Nanobody replacements against a VapB-type antitoxin

The target is a VapB-type antitoxin from Acidilobales: MSNKVKVRSKEIEINDEVLLKIRKYANTEMTLDELAKELNLEGWEEAYEFVKKVPAWLLRSYSQRLVH

The starting nanobody, numbered sequentially along the chain, is: EVQLVESGGGLVEAGGSLRLSCVASGLSLGKFNLAWFRQVPGQEREFVSHIDFFDDDTYYADSVKGRFTISRDNAKNAMYLQMNELKPDDTAVYYCAAGRNFLGLVDVPSGYKFWGQGTQVTVSS

Predicted starting complex, target first:
Amino acid sequence: MSNKVKVRSKEIEINDEVLLKIRKYANTEMTLDELAKELNLEGWEEAYEFVKKVPAWLLRSYSQRLVH
Amino acid sequence: EVQLVESGGGLVEAGGSLRLSCVASGLSLGKFNLAWFRQVPGQEREFVSHIDFFDDDTYYADSVKGRFTISRDNAKNAMYLQMNELKPDDTAVYYCAAGRNFLGLVDVPSGYKFWGQGTQVTVSS
């Protein structure tokens, strides 16, 4: 399984640092603009694409902790 | 403190209608994908309906498609489920839920961080 996400011409490896940012986005009112800044993306549109492309198996692994 | 509070449940005859409401405090629902799930004792929560936070695209479980309509009112910090042509099989506790726009998690409980306490819907034959 790949832990990289392609957004436009960029590839983002979903490592522990990125997973923490994804968790922050998931658990707060953090905006897509703010997430884009955290991930060094070119605005909210790239963050929107990124979030939609995060592999479901990665999210399910973390979601057991996110629900609780 | 975040609270989601469902209301509008009750006892209704088969073929009838109910409108469920979910009102939030401590959280702006307009930033989140919203969903309804339902649960019968002894079973896992079942996906009912979802509305996307950005474009208001809606998704429905096959069992309710054409009978149920999800909507939201961001000014009231609320979402709704209009339930028509109710069947005994629709009997369950209904939960509202809020989560982020992770596409692969739209129809599973793990995609939603914030949950209400539930409202009982009972459909008699």

The structures and binding effects described here may be plausible, but all are computed, not measured.

Q: For binding to the target, is the nanobody mutant F102I an upgrade or a downgrade?

A: A predicted downgrade, so the starting design remains the incumbent, the best so far. The replacement trades an aromatic ring in CDR3 for a smaller, branched side chain. Neither design can be placed reliably on the target, so contacts cannot explain the result.

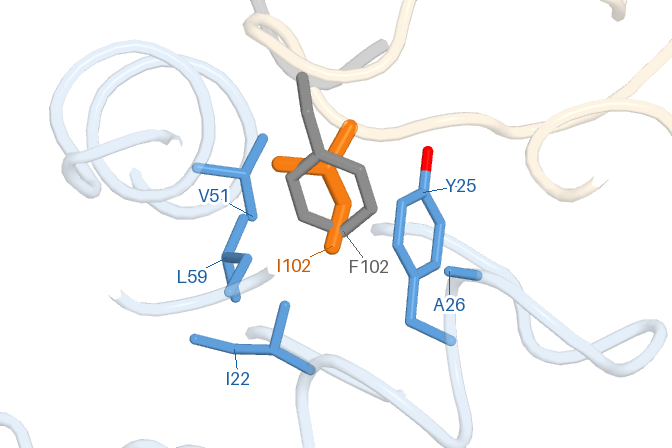
F102I, with the old side chain in gray, the new one in orange, and target I22, Y25, A26, V51 and L59 in blue. Here and below, any dashes link polar atoms that lie close in one sampled model; the discussion ignores those that don't recur across predictions.

Q: Does K31R+F102L bind the target less well than the incumbent?

A: Yes, it is predicted to bind less well. CDR1 keeps a positive charge at 31 and CDR3 stays hydrophobic at 102, but no clear binding mode emerges. Both replacements are dropped.

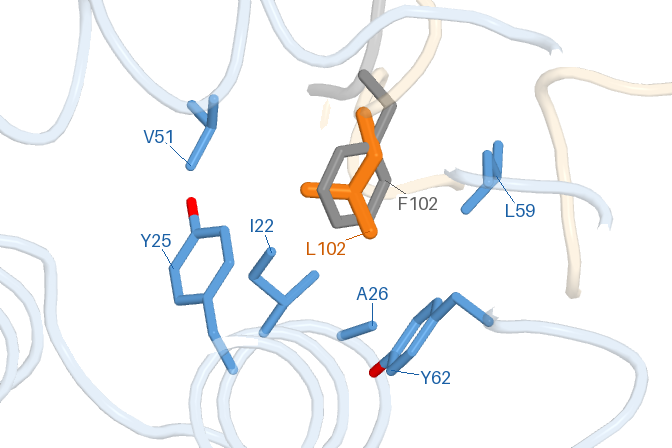
F102L with target I22, Y25, A26, V51, L59 and Y62.

Q: What's F102N likely to do to binding?

A: Likely diminish it, by prediction. A small polar amide takes the ring's place, and the docking stays uncertain. The incumbent keeps F102.

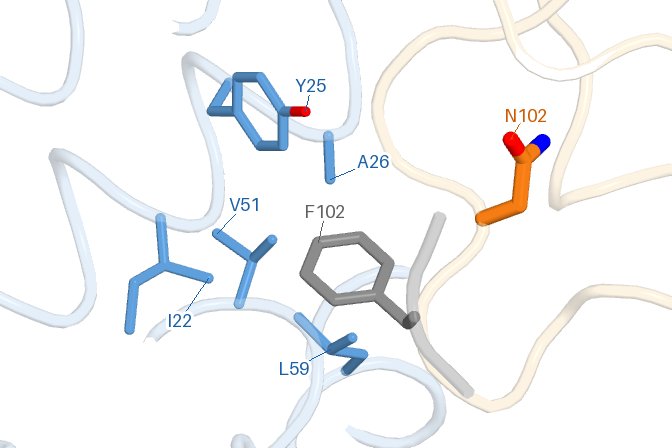
F102N with target I22, Y25, A26, V51 and L59.

Q: Is N101I+F114N an upgrade or a downgrade for binding?

A: A computed downgrade. CDR3 turns hydrophobic at 101 and polar at 114, with no dependable structure to interpret either change. Neither is kept.

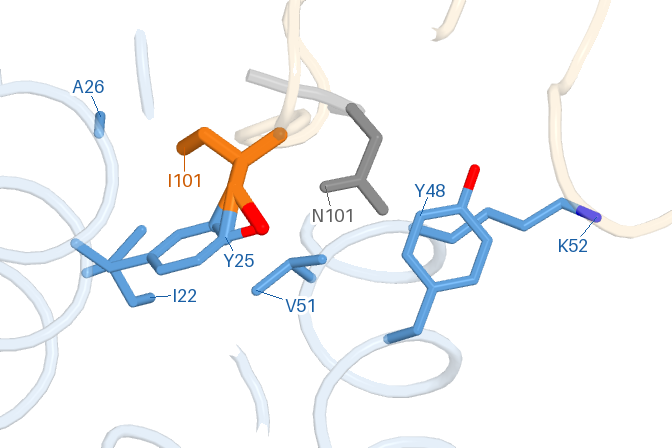
N101I with target residues including Y48, V51 and K52.

Q: Does F32N+G104W bind less well than the incumbent?

A: Yes, less well in the prediction. CDR1 loses an aromatic ring, while a flexible CDR3 glycine becomes bulky tryptophan. The complex remains unresolved, and the incumbent stands.

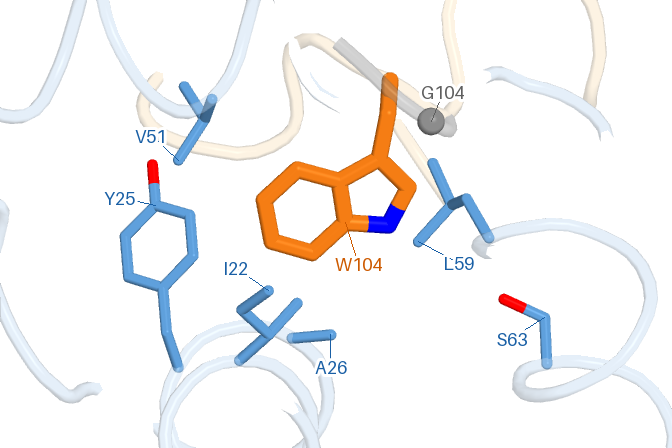
G104W, with the old binder laid onto the new pose, near target I22, Y25, A26, V51, L59 and S63.

Q: What's F32Y+F102I likely to do to binding?

A: It is expected to diminish it. Adding a hydroxyl to the CDR1 ring does not rescue isoleucine at 102 in this background, nor settle where the nanobody sits. The pair is discarded.

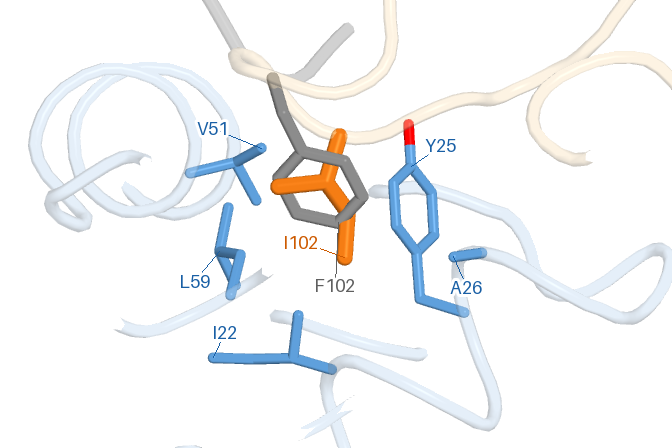
F102I with target I22, Y25, A26, V51 and L59.

Q: For binding, is R100D+S110L an upgrade or a downgrade?

A: A modelled downgrade, leaving the starting design in place. CDR3 reverses its charge at 100 and gains a hydrophobic group at 110, but the geometry is too doubtful to suggest a cause.

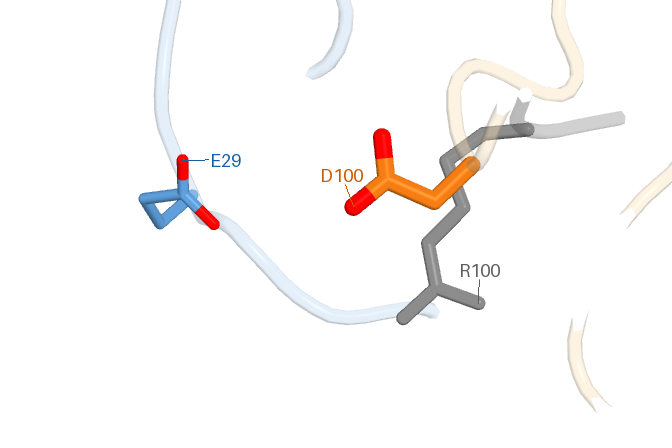
R100D, with the old binder laid onto the new pose, near target E29.

Q: Does L103G bind less well than the incumbent?

A: No, it is predicted to bind better, and becomes the incumbent. Where the leucine version has no defined placement, CDR3 now docks, with G103 making backbone-to-backbone hydrogen bonds to target V51 and V54. Losing the side chain probably lets the loop bend or approach closely enough to pair main chains.

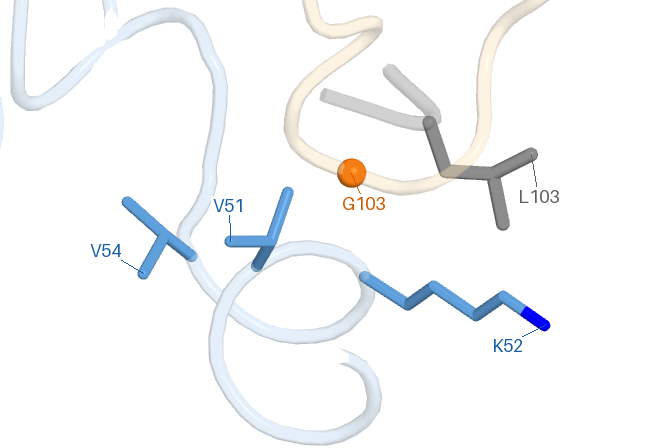
L103G with target V51, K52 and V54.

Q: What's F32K likely to do to binding?

A: Diminish it greatly, the prediction says. The incumbent's F32, in CDR1, rests against target E29. Lysine might seem a natural partner for that acid, yet the mutant loses its defined placement. This suggests that the ring's fit matters more than charge, and F32 stays.

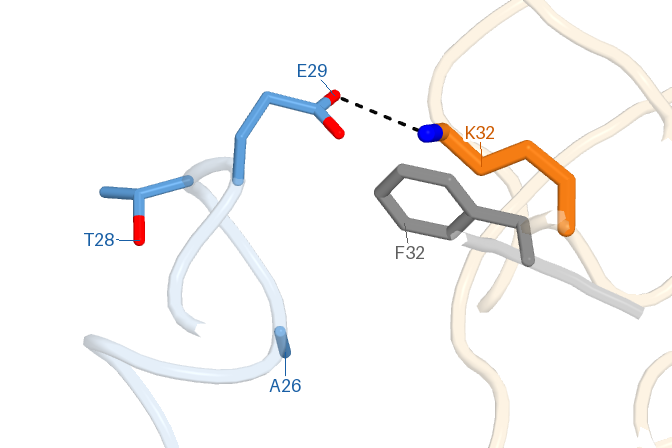
F32K with target A26, T28 and E29.

Q: Is F54W+F102Y an upgrade or a downgrade for binding?

A: A large predicted downgrade, so neither is kept. In the incumbent, CDR2's F54 lies against target W44, and F102 nestles among target I22, Y25, A26, V51, V54 and L59. The mutant no longer docks convincingly. Extra bulk at 54 or a hydroxyl in the hydrophobic patch could be responsible.

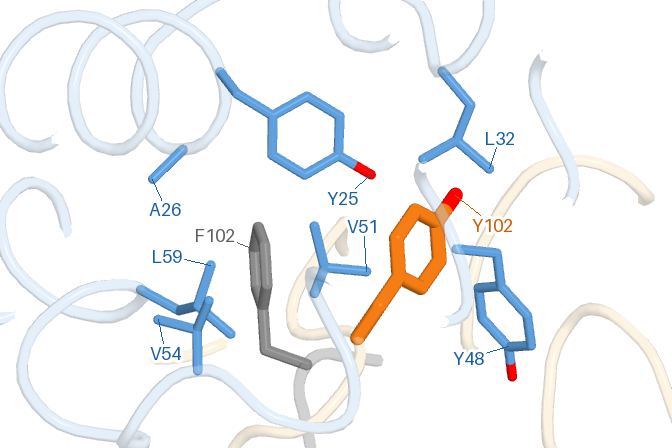
F102Y with target Y25, A26, L32, Y48, V51, V54 and L59.

Q: Does F32Y+F114L bind less well than the incumbent?

A: Yes, far less well as computed. The incumbent's F32 meets target E29, and its F114, in CDR3, meets target N27, whereas the mutant has no trustworthy arrangement. Either ring may help seat the loops, and both are retained.

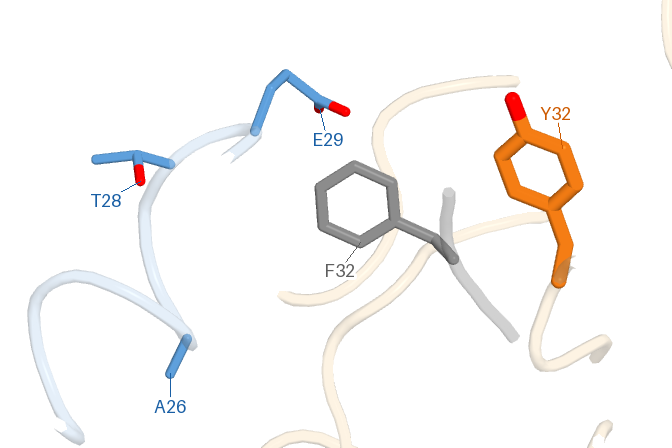
F32Y with target A26, T28 and E29.

Q: What's G103W+F114H likely to do to binding?

A: It is predicted to diminish it sharply, and the incumbent stands. The docking that pairs G103 with target V51 and V54 and sets F114 against target N27 becomes uncertain. Tryptophan plausibly obstructs the backbone's approach, as leucine may, although the histidine could also contribute.

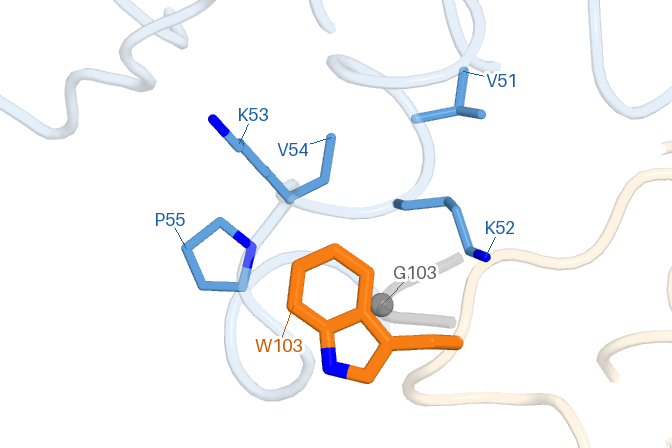
G103W with target V51, K52, K53, V54 and P55.

Q: For binding, is F53P+S110E an upgrade or a downgrade?

A: A predicted upgrade, and both join L103G in the incumbent. In CDR2, F53 presses against target L32 and Y48, while proline only grazes Y48. Other binder residues step in: N33 hydrogen-bonds to target Y48, D52 leans on that ring, and F54 reaches target L32. In CDR3, E110 brushes target A56 and R60, where serine has no lasting contact, and R100 loses its packing with target A26. Proline may reshape CDR2 to its neighbours' benefit, but neither replacement is tested alone.

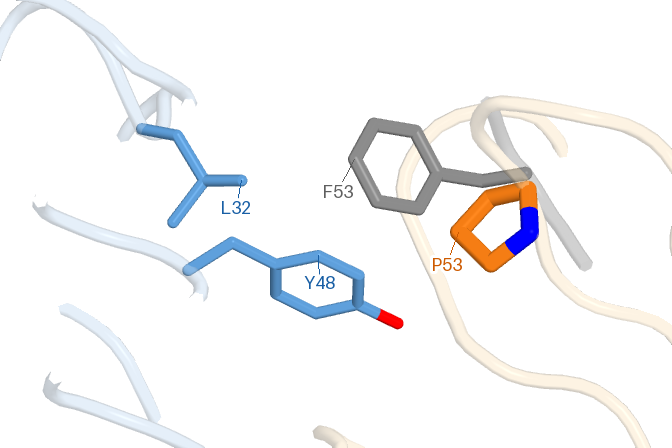
F53P with target L32 and Y48.

Q: Does F54L+F102H bind less well than the incumbent?

A: Yes, far less well by prediction, and it is set aside. Binder F54 now covers target L32, W44 and Y48, while F102 fills the patch around target I22, V54 and L59. The mutant cannot be positioned with confidence. Leucine may cover too little surface, or histidine may be too polar for its surroundings.

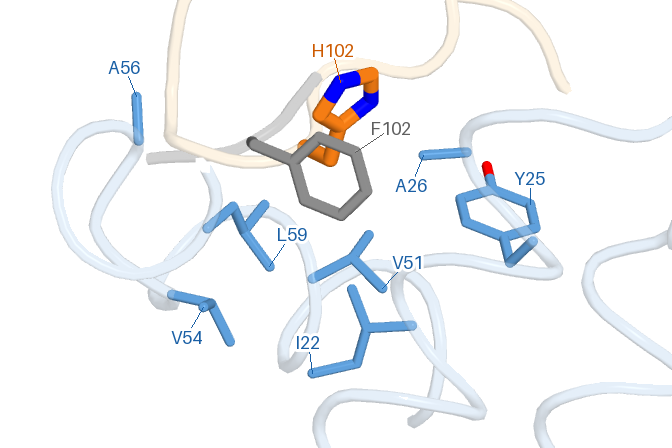
F102H with target I22, Y25, A26, V51, V54, A56 and L59.

Q: What's N101F+F102Y likely to do to binding?

A: Diminish it greatly, as modelled, so the incumbent is unchanged. Binder N101 touches and hydrogen-bonds to target Y48, a bond that a phenylalanine side chain cannot make. Tyrosine again brings a hydroxyl to the hydrophobic patch. Either could explain why no reliable complex forms in the prediction.

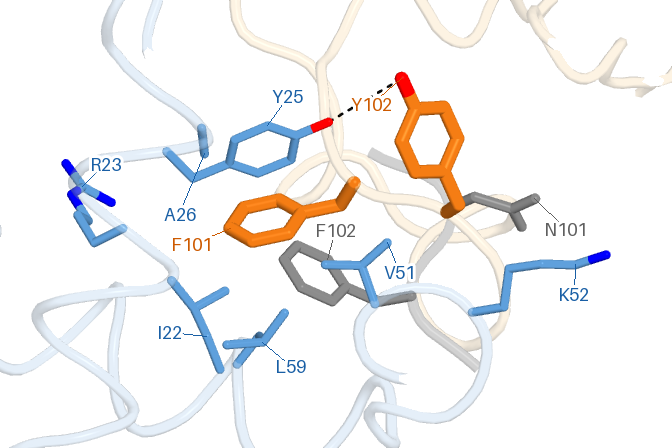
N101F+F102Y with target I22, R23, Y25, A26, V51, K52 and L59.

Q: Is L34V an upgrade or a downgrade for binding?

A: A computed downgrade, so L34 stays. Neither side chain at this CDR1 position consistently touches the target. Elsewhere, binder S28 gains a hydrogen bond to target E29, binder K31 loses its packing there, and binder R100 regains target A26. These shifts do not clearly explain the outcome.

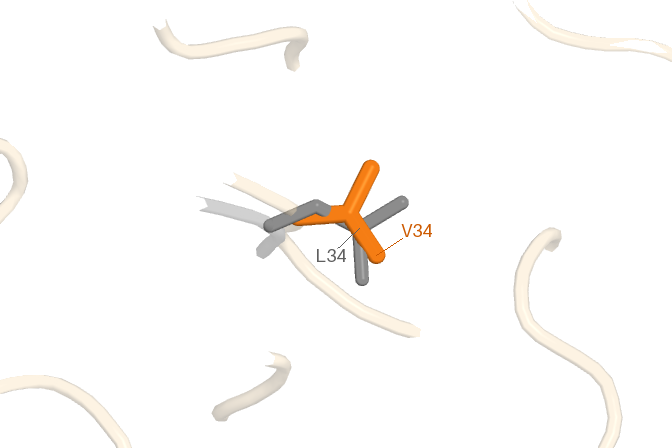
L34V, with no target residue close enough to be drawn.

Q: Does F102I+K113R bind less well than the incumbent?

A: No, it is predicted to bind better, and both are carried forward. I102 keeps the ring's contacts with target I22, A26, V54 and L59, but gives up Y25, V51 and A56. Further along CDR3, R113 hydrogen-bonds to target N27, which lysine only rests against. Binder R100 regains target A26, while K31 loses its packing with target E29 and G103 loses a backbone bond to target K52. Since F102I alone sets the starting design back, either arginine compensates or the altered background suits isoleucine better.

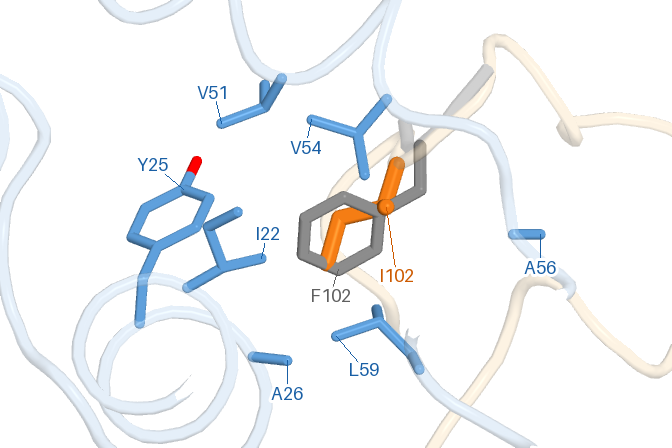
F102I with target I22, Y25, A26, V51, V54, A56 and L59.

Q: What's G104N+V106Y likely to do to binding?

A: It is expected to enhance it, making this mutant the incumbent. In CDR3, N104 preserves glycine's backbone bond to target K52, and neither valine nor tyrosine at 106 holds a steady contact. Binder F32 picks up packing against target E29. The contacts explain little here, so the benefit may come through loop shape.

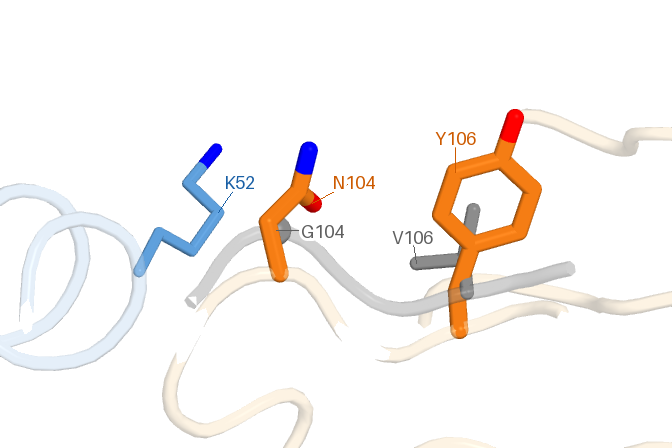
G104N+V106Y with target K52.

The best design overall carries F53P+F102I+L103G+G104N+V106Y+S110E+K113R. It is predicted to bind far better than the start, with moderate confidence in its modelled interface. Its sequence is: EVQLVESGGGLVEAGGSLRLSCVASGLSLGKFNLAWFRQVPGQEREFVSHIDPFDDDTYYADSVKGRFTISRDNAKNAMYLQMNELKPDDTAVYYCAAGRNIGNLYDVPEGYRFWGQGTQVTVSS

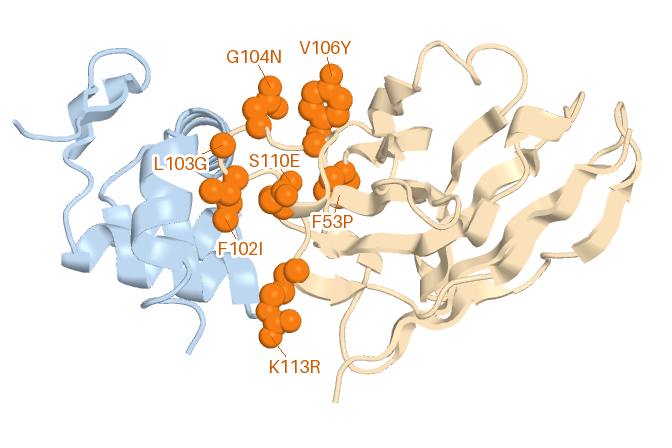
The whole final complex, with the target in pale blue, the binder in pale orange and side chains that differ from the start as orange spheres.

The predictions favor a CDR3 whose backbone at 103 and 104 pairs with target V51 and K52. Glycine at 103 is the only gain isolated by a single replacement, and bulky residues there are best avoided. Beside it, they favor a nonpolar side chain at 102 against target I22, A26, V54 and L59, either phenylalanine or isoleucine depending on context, with binder L105 on target A56. Every mutant with asparagine, histidine or tyrosine at 102 fares worse, though most carry a second replacement.

Around target Y48, the favored design offers hydrogen bonds from binder N33, D52 and N101, with proline at 53 and phenylalanine at 54 spanning target L32, W44 and Y48. Binder R100 bonds to the backbone of target Y25, T28 and M30, and binder R113 to target N27. In the final model, target E29 receives a backbone hydrogen bond from binder S28, a salt bridge from K31 and packing from F32. The predictions favor keeping the binder's L34 and its phenylalanines at 32, 54 and 114, the last two on evidence from paired replacements only, and they argue against trading the ring at 32 for a seemingly complementary charge.